# Antibody variants against a Sphingobacteriaceae DUF3892 protein

The target was a DUF3892 domain-containing protein from Sphingobacteriaceae, possibly just one domain of it, and the binder was an antibody Fv.

Target sequence: MASYQVFCITKPNANSSHEHITHIGYYDAKTKVIIPVQAAIRRIDANPSEFYVQVGGEKAYVTVVRTKDHAPYIKTIPDGTKRDNLLSLERC

Starting Fv: VH: QVQLVQSGAEVKKPGSSVKVSCKASGYTLTDFTIHWVRQAPGQGLEWIGYIRPEVGVTEYNQKFKDKATITADESTNTAYMELSSLRSEDTAVYYCARGTPFFDYWGQGTLVTVSS VL: DIQMTQSPSTLSASVGDRVTITCSASSSVDKVHWYQQKPGKAPKLLIYTTNKLQSGVPARFSGSGSGTEFTLTISSLQPDDFATYYCHQKSNSTSTFGQGTKVEVK

In silico complex, binder last:
Amino acid sequence: MASYQVFCITKPNANSSHEHITHIGYYDAKTKVIIPVQAAIRRIDANPSEFYVQVGGEKAYVTVVRTKDHAPYIKTIPDGTKRDNLLSLERC
Amino acid sequence: QVQLVQSGAEVKKPGSSVKVSCKASGYTLTDFTIHWVRQAPGQGLEWIGYIRPEVGVTEYNQKFKDKATITADESTNTAYMELSSLRSEDTAVYYCARGTPFFDYWGQGTLVTVSS
Amino acid sequence: DIQMTQSPSTLSASVGDRVTITCSASSSVDKVHWYQQKPGKAPKLLIYTTNKLQSGVPARFSGSGSGTEFTLTISSLQPDDFATYYCHQKSNSTSTFGQGTKVEVK
Repeated sequence: MASYQVFCITKPNANSSHEHITHIGYYDAKTKVIIPVQAAIRRIDANPSEFYVQVGGEKAYVTVVRTKDHAPYIKTIPDGTKRDNLLSLERC
Repeated sequence: QVQLVQSGAEVKKPGSSVKVSCKASGYTLTDFTIHWVRQAPGQGLEWIGYIRPEVGVTEYNQKFKDKATITADESTNTAYMELSSLRSEDTAVYYCARGTPFFDYWGQGTLVTVSS
Repeated sequence: DIQMTQSPSTLSASVGDRVTITCSASSSVDKVHWYQQKPGKAPKLLIYTTNKLQSGVPARFSGSGSGTEFTLTISSLQPDDFATYYCHQKSNSTSTFGQGTKVEVK
């Protein structure tokens, strides 16, 4: 089962938090694909290993965060370093 | 332990080509981008380009798009950069670096000297 | 392409000094990374994502900035800190470096 590496994100400002990510980018073979976060959320719900970010020796899978007071958004699972690798990605 | 080990120094004539290798150990090459950066004698760092080995996608600094060709061999865990049509201005130390999303590990550098 | 301009190009300082290096981008960038390089050695990552300290880097190093202006600060210069420093940005698949700042003994 193939997983896609996210290489870029879009958000309104450099300091925007996870809940303001609007798009992610990945490659499907040699094709650059940019999708809305809502489409990414649907795919993660269908397959929890669909998207990942790679920092250090292990993949950090992209997960969906749901709270009562905010629309769903995406985040990486912490790898023990406390760095958030998703927000470190370049802008699409 | 992550390590990038590059091939040894090269002395080349103008008009020839050179292929520099960058062997990764301590991780799987396809997990990260590999960037190439050059440093001419006494000069700063200049980004050449990268490969995403998992998918084979490359991107190049426009200055180098007709000079450099970046490849990867998953079976040997090694990335390569070939420089063509060498000129004396191509004399530099060439580094490979692992980047996702920043350059956290660097090779030791390969000096390429182009002299007539 | 986004050009990164460092200032100063050369900085003479003494142990214990507070050192500030500036990196200016030709257009807005989201984040800047900083590297230290000593003669004959490969660069070493110091600061990533503008203000995050790489593992094993002393706490006297810090980074800040946004938009087009970014800084690297060494709060109290130590003998090990005499080196050349580079800023770096990556956006839309391309990378550029500043021209470097050499920090040397006064």

Antibody residues carry H: (heavy chain) or L: (light chain) and are numbered sequentially along each chain; unprefixed residues belong to the target. Initially, the heavy chain met Gln5, Phe7, the Tyr27–Lys30 stretch, Gln54 and Ser88. The light chain covered Ala14, Arg83 and the C-terminal segment from Ser88 to Arg91.

All structures and outcomes here were predicted by computer and were not tested experimentally. Each variant was compared with the parent sequence, meaning the best design up to that point.

## H:Pro101 to Val

H:Pro101 to Val, in CDR-H3, was predicted to enhance affinity. Proline had rested against Ser88, and valine reached Leu89 as well. Hydrogen bonds also formed from H:Glu54 to Gln5 and from H:Thr100 to the Gln54 backbone. A branched hydrocarbon suits a leucine neighbor, and removing the proline ring may have let the loop settle. The mutation was kept.

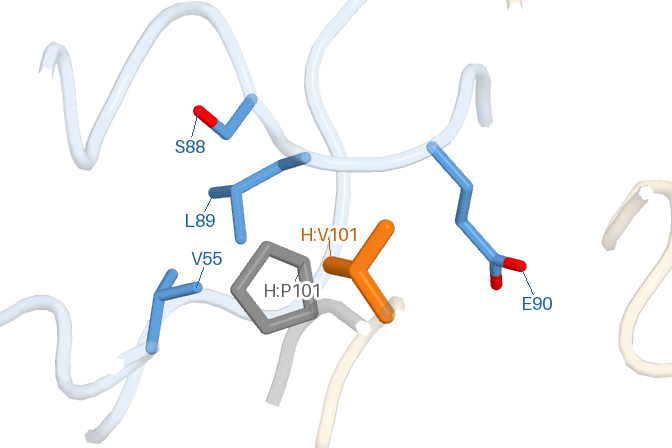
H:Pro101 to Val beside Ser88 and Leu89, with the old side chain gray, the new one orange and target residues blue. These views use one predicted model apiece and draw its polar contacts as dashes; only those that persist from model to model count as bonds in the text.

## H:Val55 to Ile, H:Val57 to Ile, L:Asp30 to Asn and L:Val32 to Leu

The variant combining H:Val55 to Ile, H:Val57 to Ile, L:Asp30 to Asn and L:Val32 to Leu was a far weaker predicted binder than the parent sequence. It could not be placed reliably on the target. The CDR-H2 valines had flanked Tyr27, while in CDR-L1, L:Asp30 had paired with Arg91 and L:Val32 had no stable contact. Added bulk or lost charge might have been responsible, but no mutation could be singled out. All were discarded.

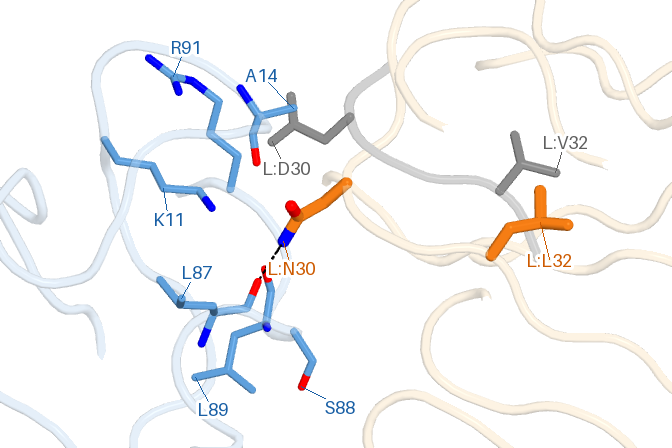
L:Asp30 to Asn and L:Val32 to Leu, with Lys11, Ala14 and Arg91.

## H:Thr100 to Asn

The H:Thr100 to Asn substitution in CDR-H3 enhanced predicted affinity. Asparagine preserved threonine's hydrogen bond to the Gln54 backbone and added one to Gln5, which H:Glu54 stopped bonding. Its amide can both donate and accept hydrogen bonds, probably helping it link these polar groups. It joined the parent sequence.

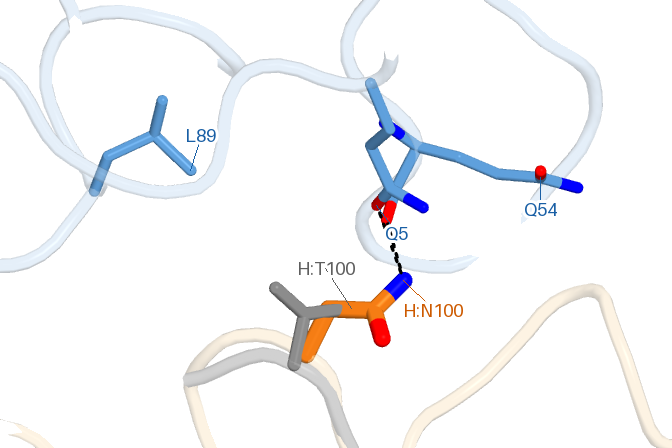
H:Thr100 to Asn with Gln5, Gln54 and Leu89.

## L:Asn92 to Ile

Modelled binding improved with L:Asn92 to Ile. This CDR-L3 asparagine had only grazed Glu90, whereas isoleucine lay against Phe7. Covering an aromatic ring with a nonpolar side chain was the likely benefit, and the mutation was carried forward.

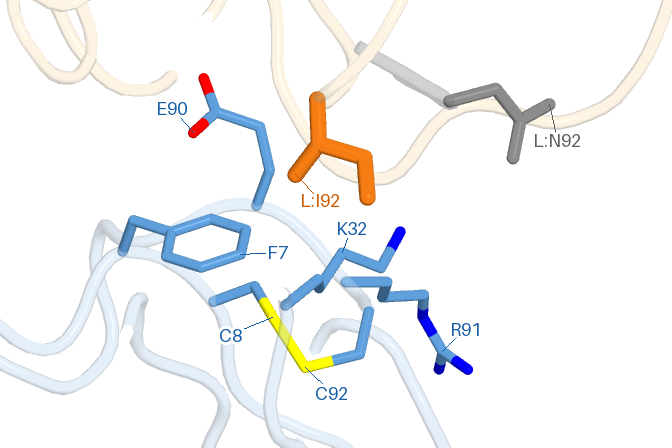
L:Asn92 to Ile near Phe7, Glu90 and Cys92, with the old binder laid onto the new pose.

## H:Thr33 to Val

For the H:Thr33 to Val variant, predicted affinity held steady. Neither residue at this CDR-H1 position touched the target consistently, so exchanging a hydroxyl for a methyl apparently mattered little. Threonine stayed.

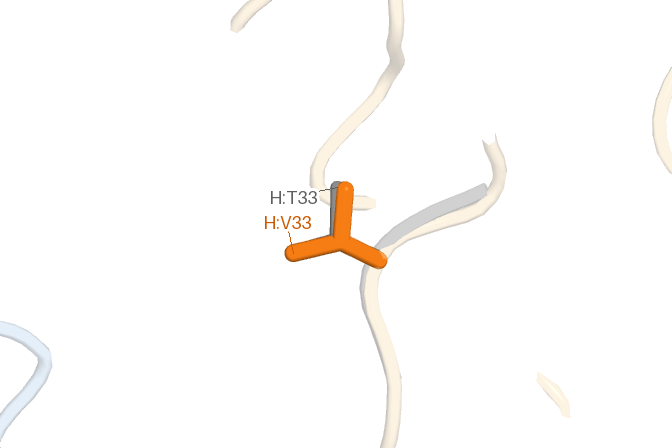
H:Thr33 to Val, with no target residue close enough to draw.

## L:Lys31 to Arg, L:Thr49 to Leu, L:Gln54 to Trp and L:Thr94 to Ser

Together, L:Lys31 to Arg, L:Thr49 to Leu, L:Gln54 to Trp and L:Thr94 to Ser were classed as affinity-enhancing in the predictions. In CDR-L1, lysine had lain against Ser88 and bonded to the Leu89 backbone. Arginine bonded to the Ser88 backbone instead, despite the like charge of nearby Lys11. In CDR-L2, faint contacts became real packing, with L:Leu49 on Ser88 and L:Trp54 on Arg83, whose charged group can favor an aromatic face. Position L:94 in CDR-L3 remained without stable contact.

Elsewhere, H:Phe102 reached Arg83 and the L:Ile92 backbone bonded to Glu90, while L:Asp30 and L:Lys90 lost packing on Arg91 and Glu90, respectively. The credit could not be divided, and all four mutations were retained.

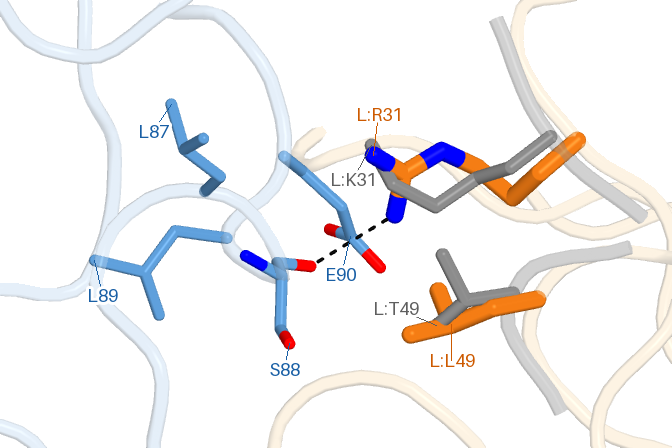
L:Lys31 to Arg and L:Thr49 to Leu beside Leu87, Ser88, Leu89 and Glu90.

## L:Arg31 to Glu

L:Arg31 to Glu made a far weaker predicted binder, with no dependable bound arrangement. Removing the like charge near Lys11 might have seemed helpful, but glutamate cannot donate arginine's hydrogen bond to the Ser88 backbone. Its carboxylate may also have been repelled by backbone carbonyls and Glu90. Arginine stayed.

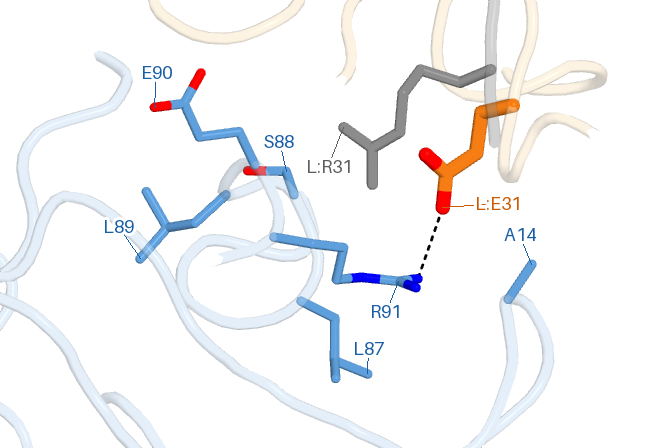
L:Arg31 to Glu with Ala14 and the Leu87–Arg91 segment.

## H:Val101 to His

The H:Val101 to His substitution reduced predicted affinity. Histidine maintained the packing that valine now made on Val55 and Leu89, and it also touched and hydrogen-bonded to Glu90. However, H:Phe102 left Arg83, L:Arg31 lost its bond to Ser88, and L:Ile92 lost its bond to Glu90. The larger, polar ring seemed to gain local contacts at its neighbors' expense, and it was rejected.

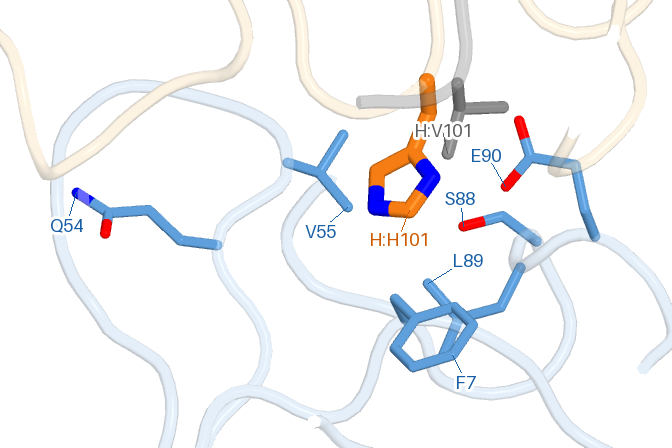
H:Val101 to His with Val55, Leu89 and Glu90.

## H:Val57 to Gln, H:Arg98 to Asn, L:Arg31 to Phe and L:Leu49 to Ser

Computed binding worsened sharply with H:Val57 to Gln, H:Arg98 to Asn, L:Arg31 to Phe and L:Leu49 to Ser. H:Gln57 held Tyr27 but lost Lys30. In CDR-H3, where arginine had skimmed Gly56, H:Asn98 bonded to Gln54 and the Gly56 backbone. L:Phe31 traded a backbone hydrogen bond for packing on Leu87 and Ser88, and L:Ser49 bonded to Ser88 where leucine had packed.

The antibody shifted, bringing CDR-H1 onto Tyr52, Gly57 and Lys59. H:Phe32 left Gly56, and H:Asn100 lost its bonds to Gln5 and Gln54. The new contacts apparently did not compensate, and the whole set was dropped.

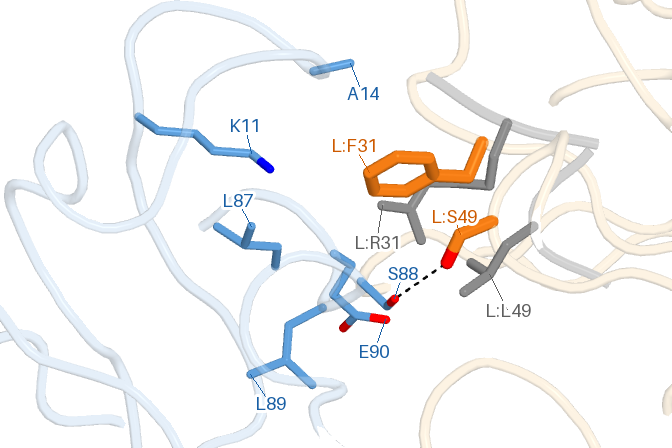
L:Arg31 to Phe and L:Leu49 to Ser near Lys11, Leu87 and Ser88.

## H:Arg52 to Gln, H:Arg98 to Lys, L:Asp30 to Trp and L:Arg31 to Lys

For the variant with H:Arg52 to Gln, H:Arg98 to Lys, L:Asp30 to Trp and L:Arg31 to Lys, predicted affinity declined steeply. No trustworthy complex emerged. The replaced residues had provided CDR-H2 packing on Tyr27, a slight touch on Gly56, the Arg91 salt bridge and the Ser88 backbone bond, respectively. Disturbing both chains may have been too much, but the cause was unresolved. None was kept.

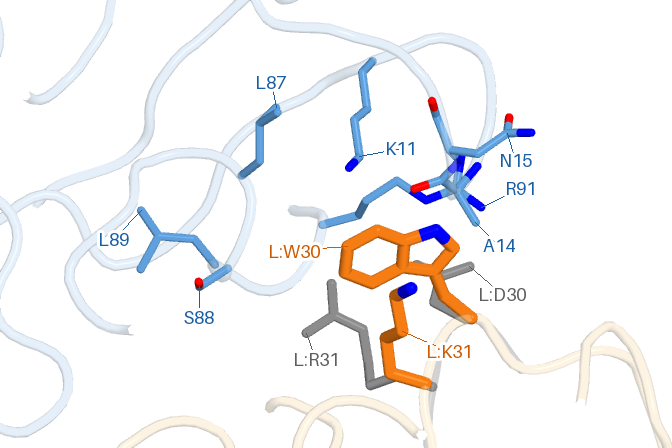
L:Asp30 to Trp and L:Arg31 to Lys near Ala14, Ser88 and Arg91, with the variant laid onto the earlier design's pose.

## H:Arg98 to Ser

H:Arg98 to Ser was predicted to be affinity-reducing. Arginine's contact with Gly56 had been marginal, and serine made no stable contact, so direct interactions explained little. H:Phe102 also came away from Arg83, suggesting that arginine helped to shape CDR-H3. The parent sequence was unchanged.

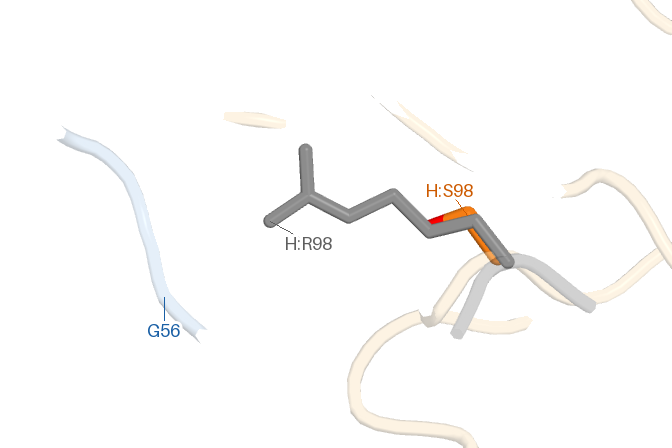
H:Arg98 to Ser with Gly56.

## H:Val55 to Trp

As a variant of the parent sequence, H:Val55 to Trp was expected to bind about equally well. Valine had touched Tyr27 and Ala29, while tryptophan touched only Ala29. This part of CDR-H2 seemed to tolerate bulk without rewarding it, and valine remained.

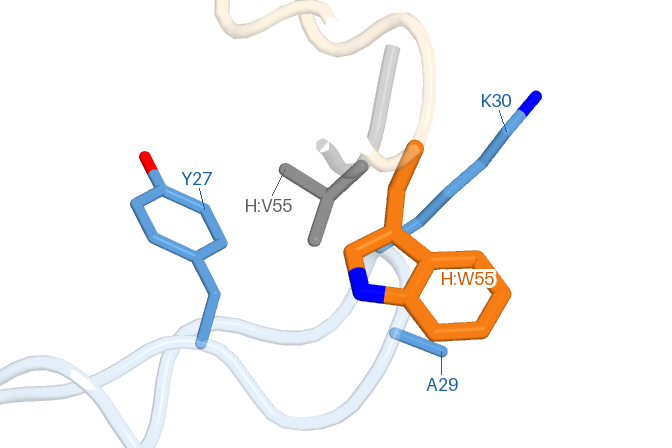
H:Val55 to Trp near Tyr27, Ala29 and Lys30.

## L:Asp30 to Trp

Alone, the L:Asp30 to Trp substitution was roughly neutral for predicted affinity. Aspartate had contacted Ala14 and formed a salt bridge with Arg91. Tryptophan spread across Ile9, Lys11, Asn13, Ala14, Glu90 and Arg91. L:Arg31 gained bonds to the Leu87 and Leu89 backbones and L:Lys90 packed on Glu90, but framework residue L:Tyr48 left Arg83.

The gains may simply have offset the losses, and tryptophan was not adopted. By itself, it could not account for the steep decline of the earlier combination containing it.

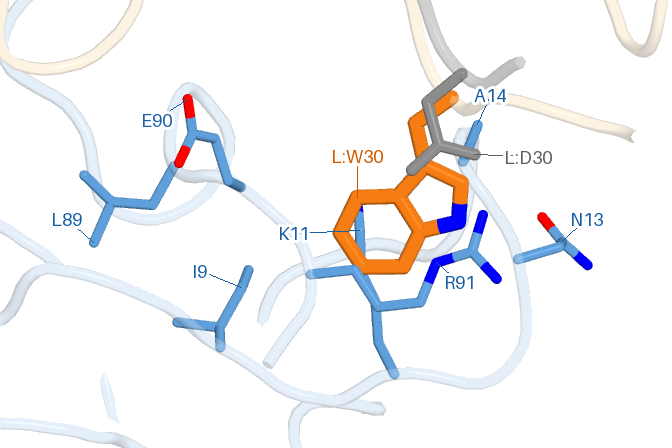
L:Asp30 to Trp with Ile9, Lys11, Asn13, Ala14 and Arg91.

## L:Arg31 to Ala

Predicted binding worsened with L:Arg31 to Ala. Alanine removed the like charge near Lys11 but made no lasting target contact, and renewed L:Lys90 packing on Glu90 did not make up the difference. As with glutamate, the result suggested that reaching the backbone with a hydrogen-bond donor mattered more than avoiding Lys11. Arginine was retained.

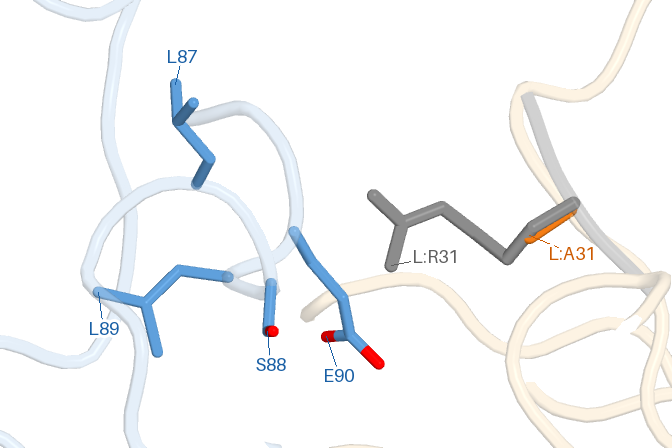
L:Arg31 to Ala with Leu87, Ser88, Leu89 and Glu90.

## H:Asp104 to Gly

For the H:Asp104 to Gly variant, computed affinity was essentially unchanged. The CDR-H3 aspartate had brushed Val55 and Gly56, and glycine lost even that. Those contacts probably contributed little. The mutation was not taken up.

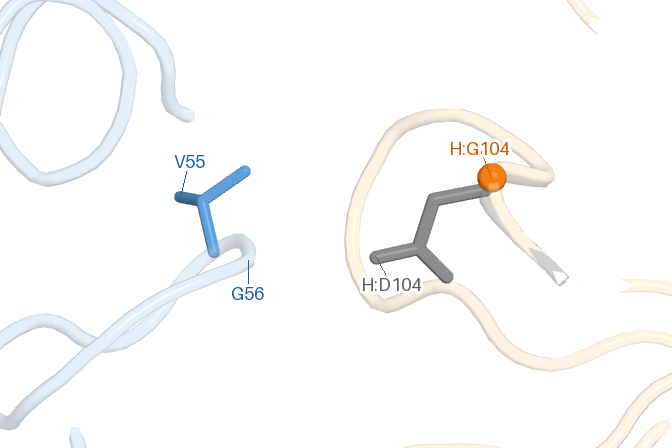
H:Asp104 to Gly with Val55 and Gly56.

## H:Gly56 to Ala

H:Gly56 to Ala, in CDR-H2, was classed as affinity-neutral in the predictions. Glycine had lightly touched Lys30, and alanine's backbone hydrogen-bonded to it. L:Arg31 also bonded to the Leu89 backbone. These additions brought no clear benefit, for reasons the contacts did not reveal, and glycine stayed.

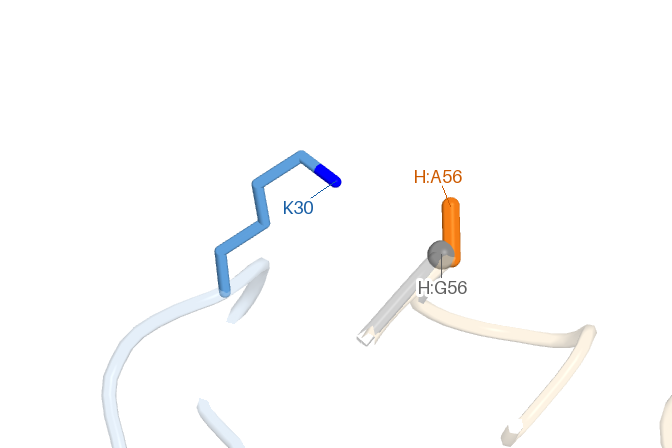
H:Gly56 to Ala with Lys30.

## H:Asp31 to Trp

H:Asp31 to Trp gave a binder predicted to be about as effective as the parent sequence. Both CDR-H1 residues lay against Gln54, and L:Arg31 again gained a bond to the Leu89 backbone. The larger ring found no new partner, which may explain the result. It was not kept.

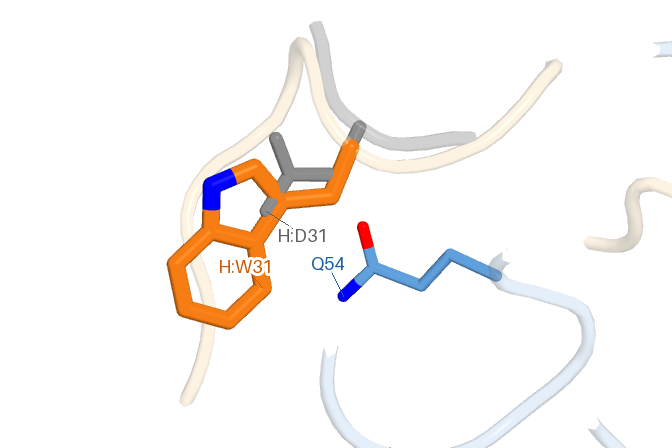
H:Asp31 to Trp with Gln54.

## The final design

The best design carried H:Thr100 to Asn, H:Pro101 to Val, L:Lys31 to Arg, L:Thr49 to Leu, L:Gln54 to Trp, L:Asn92 to Ile and L:Thr94 to Ser. It was predicted to bind far better than the starting Fv, with a confidently modelled interface.

Final Fv: VH: QVQLVQSGAEVKKPGSSVKVSCKASGYTLTDFTIHWVRQAPGQGLEWIGYIRPEVGVTEYNQKFKDKATITADESTNTAYMELSSLRSEDTAVYYCARGNVFFDYWGQGTLVTVSS VL: DIQMTQSPSTLSASVGDRVTITCSASSSVDRVHWYQQKPGKAPKLLIYLTNKLWSGVPARFSGSGSGTEFTLTISSLQPDDFATYYCHQKSISSSTFGQGTKVEVK

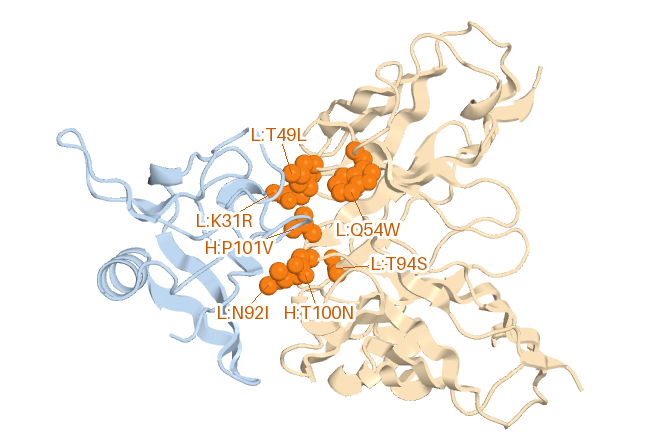
The final complex, with the target pale blue, the binder pale orange and side chains differing from the start as orange spheres.

## What the predictions favored

The clearest preferences were an amide at H:100 linking Gln5 with the Gln54 backbone, a compact nonpolar residue at H:101 against Val55 and Leu89, and an aliphatic residue at L:92 on Phe7. L:31 favored a long hydrogen-bond donor reaching the backbone around Ser88, even with Lys11 nearby. Leucine at L:49 on Ser88 and tryptophan at L:54 on Arg83 were supported only as part of a group.

The rest of the modelled interface included H:Phe32 on Gln54–Gly56, H:Arg52, H:Val55 and H:Val57 around Tyr27, and H:Phe102 and L:Tyr48 on Arg83. Salt bridges joined L:Lys90 to Glu90 and L:Asp30 to Arg91, although the latter was replaceable by broad packing.

Tryptophan at H:31, H:55 or L:30 offered no clear predicted gain. The predictions argued against glutamate or alanine at L:31, histidine at H:101 and serine at H:98, and against adding contacts at the cost of those that CDR-H3 already made.